# Tuning a nanobody against a DUF4160 protein

The target, a DUF4160 domain-containing protein from Acidobacteriota (possibly one domain of it): MPTIWRSGGFRFVIWPDDHTPPHIHVVRGDRVVAVVNLAVDGHPISIRVNYGMKRQEMAFALAVVGENNDLFTREWVKIHGKW

The starting binder, a 126-residue nanobody: EVQLLESGGGLVQAGDSLRLSCAASGRLNSDRVDGWFRQAPGKEREFVAAIDKIDGSTYYADSVKGRFTISRDNAKNTVYLQMNSLKPEDTAIYYCAAIEFYYRGGSYEADVKIYWGQGTQVTVSS

Backbone model:
Amino acid sequence: MPTIWRSGGFRFVIWPDDHTPPHIHVVRGDRVVAVVNLAVDGHPISIRVNYGMKRQEMAFALAVVGENNDLFTREWVKIHGKW
Amino acid sequence: EVQLLESGGGLVQAGDSLRLSCAASGRLNSDRVDGWFRQAPGKEREFVAAIDKIDGSTYYADSVKGRFTISRDNAKNTVYLQMNSLKPEDTAIYYCAAIEFYYRGGSYEADVKIYWGQGTQVTVSS
């Protein structure tokens, strides 16, 4: 699985066969625990789905995505060619 | 209008303790997460701790586990960060944050709104 970032016991992953809008899979162990939409085109970061992360853990994940939003967007474009 | 007001920062020695406070005013959804973040000179803002406003569950960055404790006083609408065994690498501007989740149709999609305080300086000398 192509891990873009690791932090706090979570992996942040972009899937090669996914489609827009740009998003990050948050993974713990071998399970996707949330999907987070990246901030692009003036849209703020949002939660696409939460598969069971506690909200205080989600706050951590949102901080990581926000801090690395430019990096994650560039990696999305490398993989998918656009956003 | 939402305002977050941090207090309790200062200059301390390595090994000392310090307690930060964040008082919230204005209309904040009680269904939220409050947290602390910090930014050291020349570094990006990083997560420190978060607490669920409703059930009190906490989450900590690995670098502060066992030394820092986040807590709340819901009657005062205030969140605290107790910082023990302080190290020079804890030197940073500490920001409190309130994170609101606006769910669309249950627990699937949510908009996120983050309110930030102005920051309070913590300096730990060796």

The site on the target combined a helix, running through Arg55, Gln56, Ala59, Phe60, Leu62 and Ala63, with a strand containing Ile47 and Arg48. The nanobody's CDR1 and CDR2 met the helix around Arg55 and Gln56, its framework covered Phe60 and Ala63, and its CDR3 spanned helix and strand. Numbering is sequential along each chain and follows no antibody scheme.

All structures and outcomes here were computed, so every statement about binding is a prediction from a modeled interface, never a measurement. Each mutant was built on the best design so far, called the template, and compared with it.

## Arg32→Lys

The binder's Arg32, in CDR1, only grazed target Arg55. Against the template, Arg32→Lys came second in predicted binding. Lysine made no steady contact, although binder Glu44 gained a hydrogen bond to target Trp5 and binder Trp116 reached target Ala63. The contacts leave this loss unexplained.

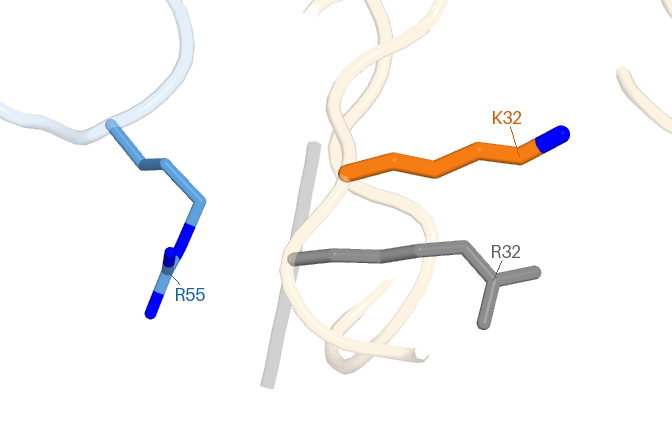
Arg32→Lys near target Arg55, with the old side chain in gray, the new one in orange and target residues in blue. The close-ups each come from a single predicted structure, whose polar contacts are dashed; some don't hold up in repeat predictions, and the text doesn't count them.

## Tyr103→Asn/Ala110→Ser

In CDR3, Tyr103 brushed target Arg55, while Ala110 packed against target Ile47 and shared a backbone hydrogen bond with it. The double mutant was predicted to keep its affinity, so the template stayed. Asn103 had no steady partner, and Ser110 kept the hydrogen bond but lost the packing. New contacts from binder Asp111 and Val112 to target Pro44 and Ile45, respectively, may have compensated.

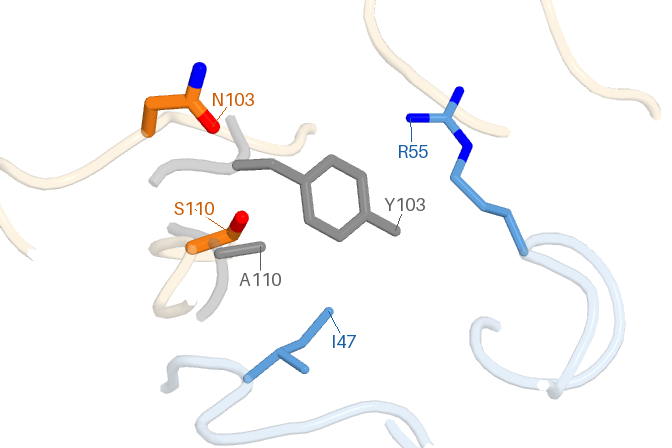
Ala110→Ser and Tyr103→Asn, with target Ile47 and Arg55.

## Tyr103→Phe

This substitution removed just the hydroxyl from the binder tyrosine that brushed target Arg55. With it, affinity was expected to fall. The mutant could not be placed confidently on the target. Since asparagine had been tolerated in a pair, the position may prefer a polar group, but so faint a contact offers little evidence.

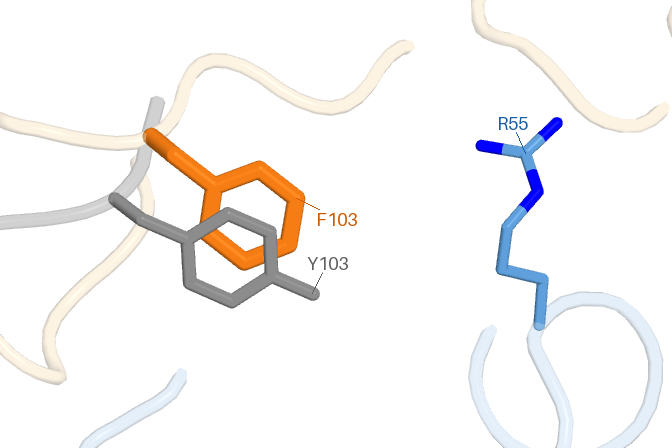
Tyr103→Phe beside target Arg55.

## Ser107→Thr/Val112→Phe

CDR3's Ser107 had no steady contact, whereas Val112 nestled against target Ile47 and Leu62. Carrying both substitutions, the modeled complex appeared less stable than the template, and no reliable pose emerged. A phenyl ring may be too large for the space between strand and helix, though the threonine could also have contributed.

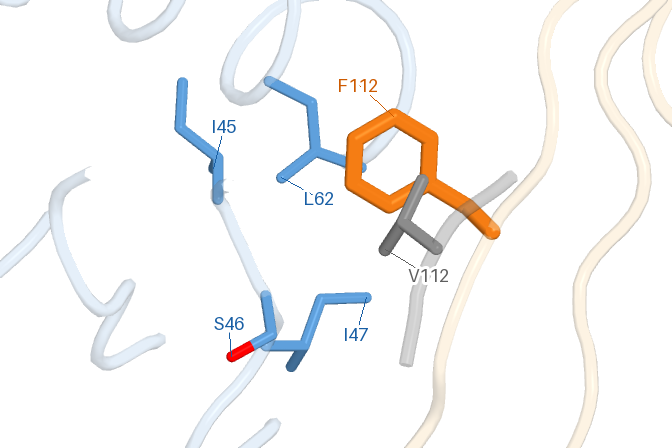
Val112→Phe among target Ile45, Ser46, Ile47 and Leu62.

## Tyr59→Arg/Tyr108→Phe

Tyr59 in CDR2 lay against target Gln56 and Glu57, and Tyr108 in CDR3 against target Val49. In predicted binding, mutant and template tied, and the template was retained. Arg59 kept both contacts and added a salt bridge to target Glu57, and binder Ser57 gained a backbone hydrogen bond to target Gln56. Phe108 only skimmed the strand. The changes may have canceled, or the salt bridge may have been worth little, as exposed ones often are.

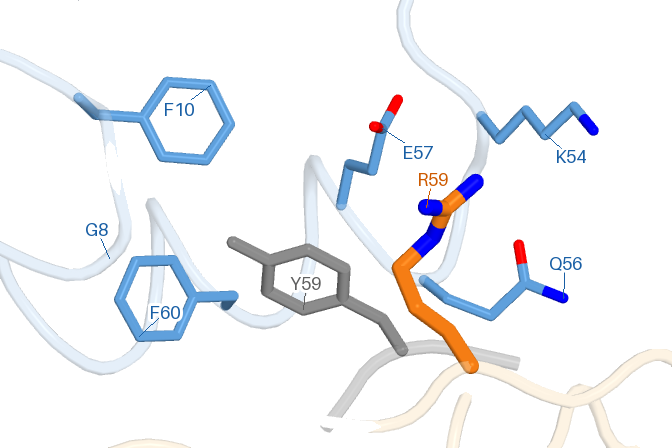
Tyr59→Arg, with nearby target residues including Gln56, Glu57 and Phe60.

## Asp111→Asn

Asp111 in CDR3 made only glancing contact with target Ser46. The asparagine mutant was predicted to lose affinity, and its position on the target was uncertain. The two side chains have similar shapes, so the charge may matter, perhaps for the loop's conformation. No contact accounted for it.

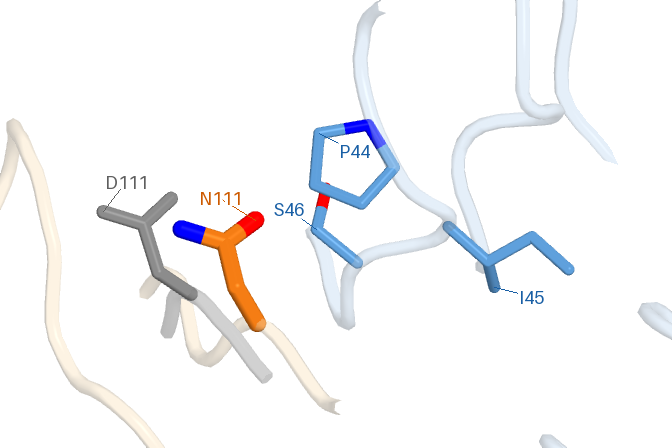
Asp111→Asn next to target Pro44, Ile45 and Ser46.

## Asp52→Gln/Ser107→Thr

CDR2's Asp52 formed a salt bridge with target Arg55, and CDR3's Ser107 had no steady partner. With these substitutions, computed affinity dropped, and the model found no convincing pose. Removing a negative charge beside the arginine without compensation is a plausible cause. However, Thr107 had now appeared in two losing pairs and could not be cleared.

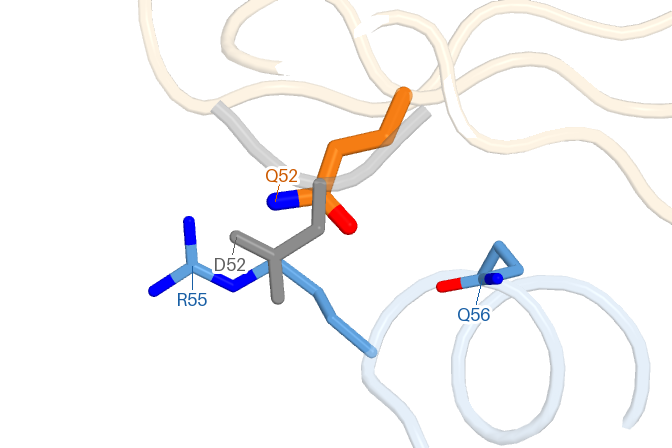
Asp52→Gln beside target Arg55 and Gln56.

## Lys53→Val/Ala110→Val

Lys53 in CDR2 grazed target Arg55, and Ala110 held CDR3 against target Ile47. With two valines, the modeled complex looked less stable than the template and had no well-defined pose. Valine branches close to the backbone and might crowd the hydrogen bond at position 110, but its effect was not separated from the loss of the lysine.

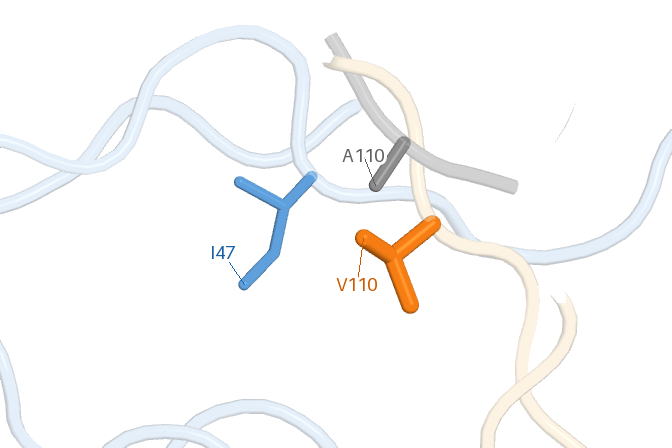
Ala110→Val against target Ile47.

## Tyr108→Pro

The binder's Tyr108 rested on target Val49. Between Tyr108→Pro and the template, predicted binding favored the mutant, which became the new template.

Proline itself made no steady target contact. The gains came elsewhere: binder Phe37 packed on target Phe60, Asp111 on target Pro44, and Trp116 on target Ala63. Because proline restricts the backbone, it may have held CDR3 in a shape that seated the whole nanobody better.

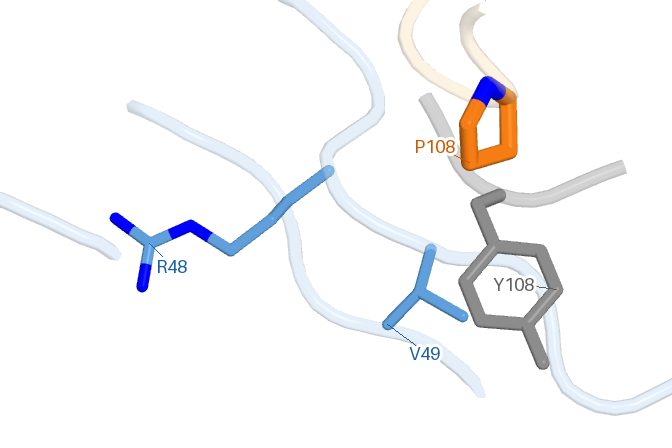
Tyr108→Pro near target Arg48 and Val49.

## Ser57→Asp

The binder's Ser57, in CDR2, had no steady contact with the target. The aspartate mutant was predicted to hold its affinity and was not carried forward. Asp57 just reached target Gln56, probably too lightly to matter.

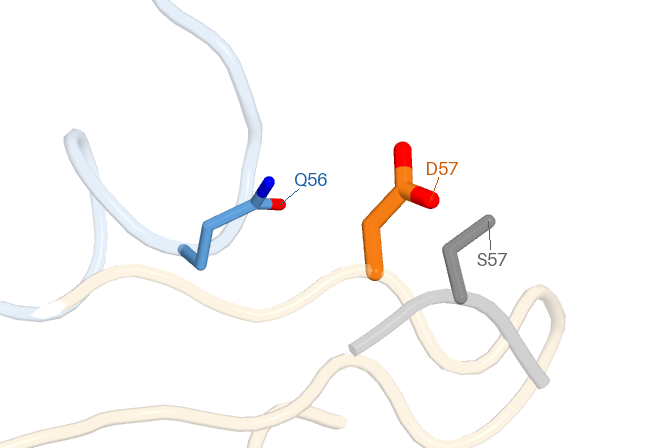
Ser57→Asp near target Gln56.

## Phe101→Tyr/Ile114→Tyr

In CDR3, Phe101 packed against target Ile47, Arg55 and Leu62, and Ile114 also leaned on target Leu62. With tyrosine at both positions, expected affinity fell sharply, and the binder could not be positioned with confidence. Both substitutions brought a hydroxyl and extra bulk to a largely hydrophobic patch. Either could have spoiled the fit, since a buried hydroxyl needs both room and a partner.

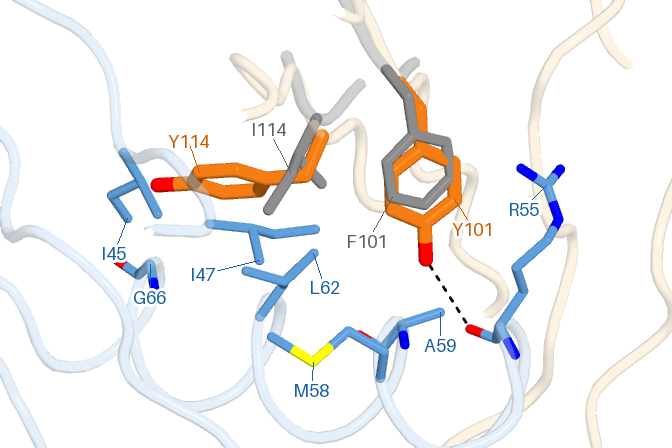
Phe101→Tyr and Ile114→Tyr, with target residues including Ile47, Arg55 and Leu62.

## Asp52→Ser/Glu109→Gly

Binder Asp52 paired with target Arg55, and Glu109 in CDR3 lay along target Arg48. Carrying serine and glycine instead, the complex appeared less stable than the template in the model.

Ser52 lost the salt bridge and merely brushed target Gln56, while Gly109 hardly met the strand. Backbone hydrogen bonds from binder Arg32 to target Arg55 and from binder Val112 to target Ile45 also disappeared. New packing elsewhere, including binder Phe101 on target Met58, apparently did not repay these losses.

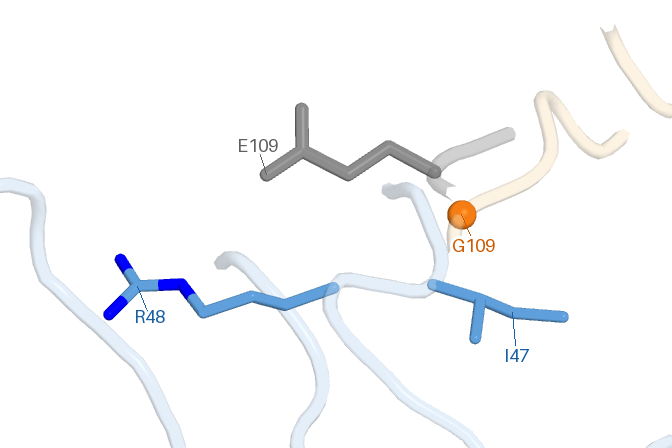
Glu109→Gly beside target Ile47 and Arg48.

## Ala110→Gly

This substitution removed the methyl group of binder Ala110, which packed on target Ile47 beside their backbone hydrogen bond. In predicted binding, the template won by a wide margin.

Gly110 lost both the packing and the hydrogen bond. Binder Phe37 also left target Phe60, while binder Tyr59 moved onto it, suggesting a shifted pose. Serine had kept the hydrogen bond and been tolerated, so glycine's flexibility probably loosened an important backbone pairing.

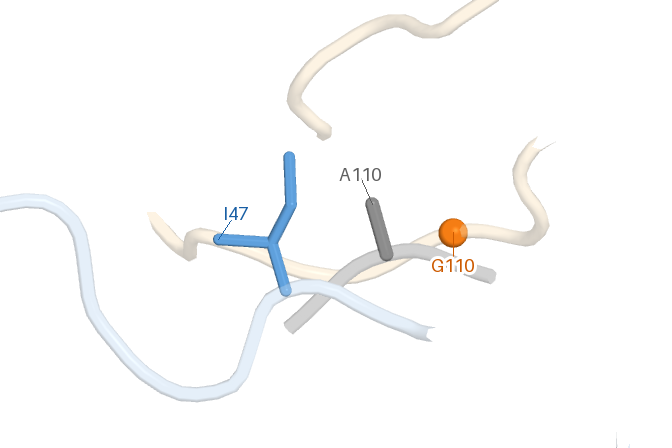
Ala110→Gly at target Ile47.

## Asp52→Tyr/Ala110→Glu

Two binder anchors changed together here: Asp52, salt-bridged to target Arg55, and Ala110, paired with target Ile47. The mutant was predicted to gain affinity and became the template.

Glu110 kept the backbone hydrogen bond and packing with target Ile47 and added a salt bridge to target Arg55, against which Tyr52 now packed. Binder Glu109 and Trp116 gained hydrogen bonds to target Asn37 and Glu67, respectively, although binder Arg32 lost its bond to target Arg55 and Phe37 left target Phe60.

Unlike the earlier replacements of Asp52, this one came with another acid to serve the arginine, which may explain the difference. Glutamate also branches farther from the backbone than valine. Neither substitution was tested alone, so the credit belongs to the pair.

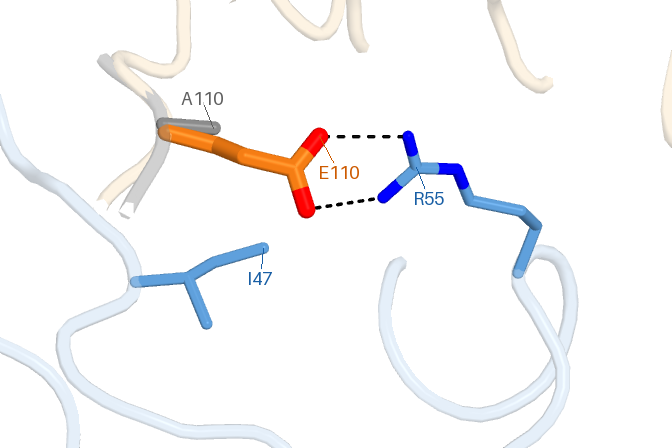
Ala110→Glu with target Ile47 and Arg55.

## Ser57→Asp on the Tyr52/Glu110 template

In this template, binder Ser57 lightly touched target Gln56. With aspartate there, affinity was expected to stay put, and serine was retained. Asp57 formed a salt bridge with target Lys54 and both packed against and hydrogen-bonded to target Gln56. Those interactions may only have repaid the cost of drawing a charged group away from water.

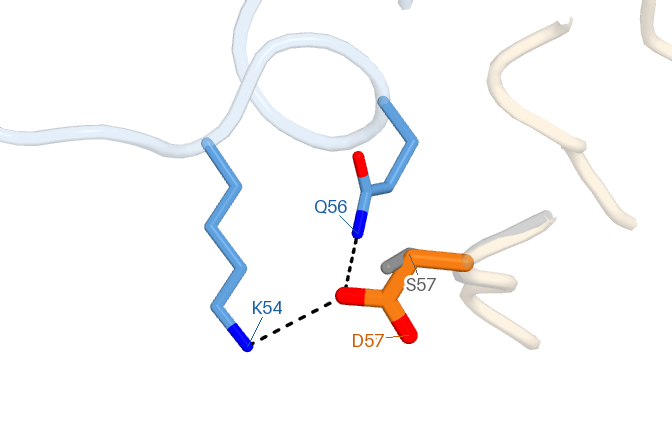
Ser57→Asp with target Lys54 and Gln56.

## Tyr59→Leu/Ile99→Val

Binder Tyr59 covered target Gln56 and Glu57, and Ile99 in CDR3 sat on target Ala59. Carrying leucine and valine, the modeled complex appeared more stable than the template, and this mutant took its place.

Leu59 kept the tyrosine's contacts, and Val99 reached target Leu62 as well as Ala59. Binder Phe37 returned to target Phe60 and Phe101 gained target Ala59, while Trp116 let go of target Glu67. Smaller side chains may have let the nanobody settle closer to the helix, though their separate contributions are unknown.

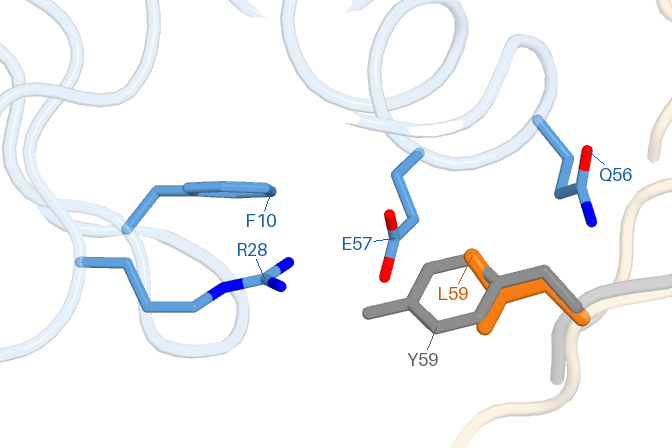
Tyr59→Leu, with target Phe10, Arg28, Gln56 and Glu57.

## Ser57→Asp on the Leu59/Val99 template

Binder Ser57 still made only slight contact with target Gln56. Mutant and template came out level in predicted binding, so serine stayed. Aspartate again bridged to target Lys54 and hydrogen-bonded to target Gln56. Its neutrality in three backgrounds suggests that polar contacts at this edge add little.

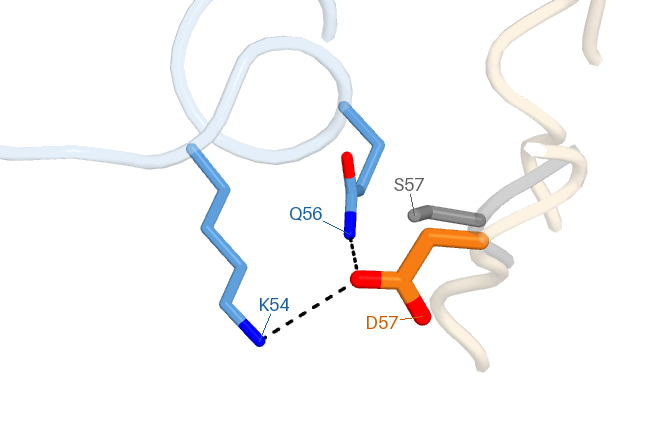
Ser57→Asp beside target Lys54 and Gln56.

## Asp31→Lys

Asp31 in CDR1 formed a salt bridge with target Arg55. The lysine mutant was predicted to lose much of its affinity, and no trustworthy pose was found. Reversing the charge probably replaced an attraction with a repulsion at a central target residue.

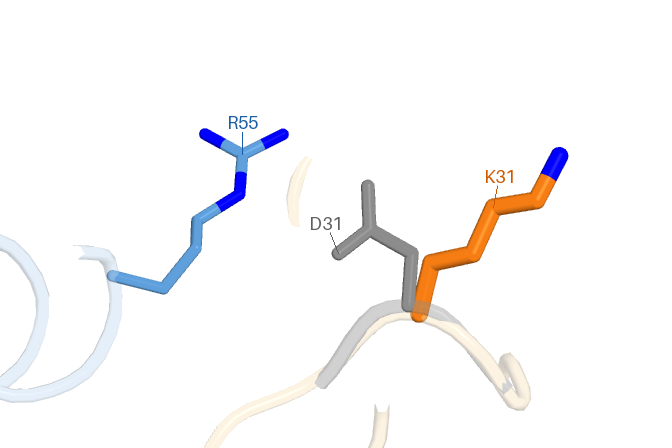
Asp31→Lys near target Arg55, with the mutant laid onto the template's pose.

## The best design and what the target wants

The best design carried Asp52→Tyr/Tyr59→Leu/Ile99→Val/Tyr108→Pro/Ala110→Glu. It was predicted to bind far better than the starting nanobody, with moderate confidence in the modeled interface.

Its sequence: EVQLLESGGGLVQAGDSLRLSCAASGRLNSDRVDGWFRQAPGKEREFVAAIYKIDGSTLYADSVKGRFTISRDNAKNTVYLQMNSLKPEDTAIYYCAAVEFYYRGGSPEEDVKIYWGQGTQVTVSS

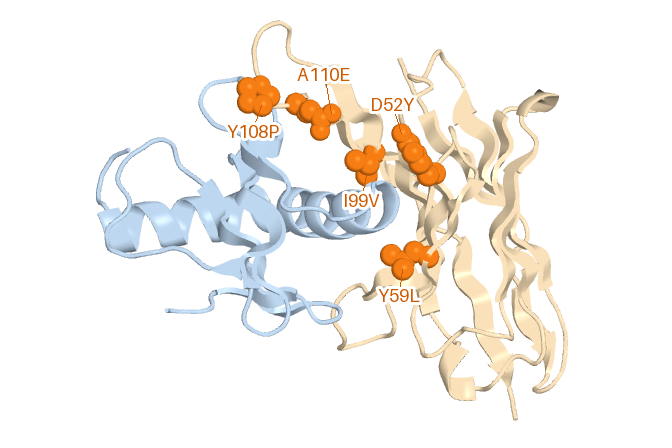
The final complex, with the target in pale blue, the binder in pale orange and side chains that differ from the start as orange spheres.

The predictions favor surrounding target Arg55 with acids and packing partners: binder Asp31 and Glu110 supplied the charge, and Val33, Tyr52 and Phe101 the packing. Along the target strand, they favor backbone hydrogen bonds from binder position 110 to Ile47 and from 112 to Ile45, with proline at 108 possibly steadying the loop.

On the hydrophobic surface formed by target Ile47, Ala59 and Leu62, they favor closely fitting nonpolar side chains: binder Val99, Phe101, Val112 and Ile114. Framework aromatics Phe37, Phe47 and Trp116 covered target Phe60 and Ala63, and leucine sufficed at binder position 59.

The predictions argue most strongly against a positive charge at binder position 31, glycine at 110, and paired tyrosines at 101 and 114. They also discourage removing Asp52 without another acid for target Arg55, and even conservative swaps at binder Arg32, Tyr103 and Asp111 carried a cost. Extra salt bridges to target Lys54 or Glu57 brought no predicted gain.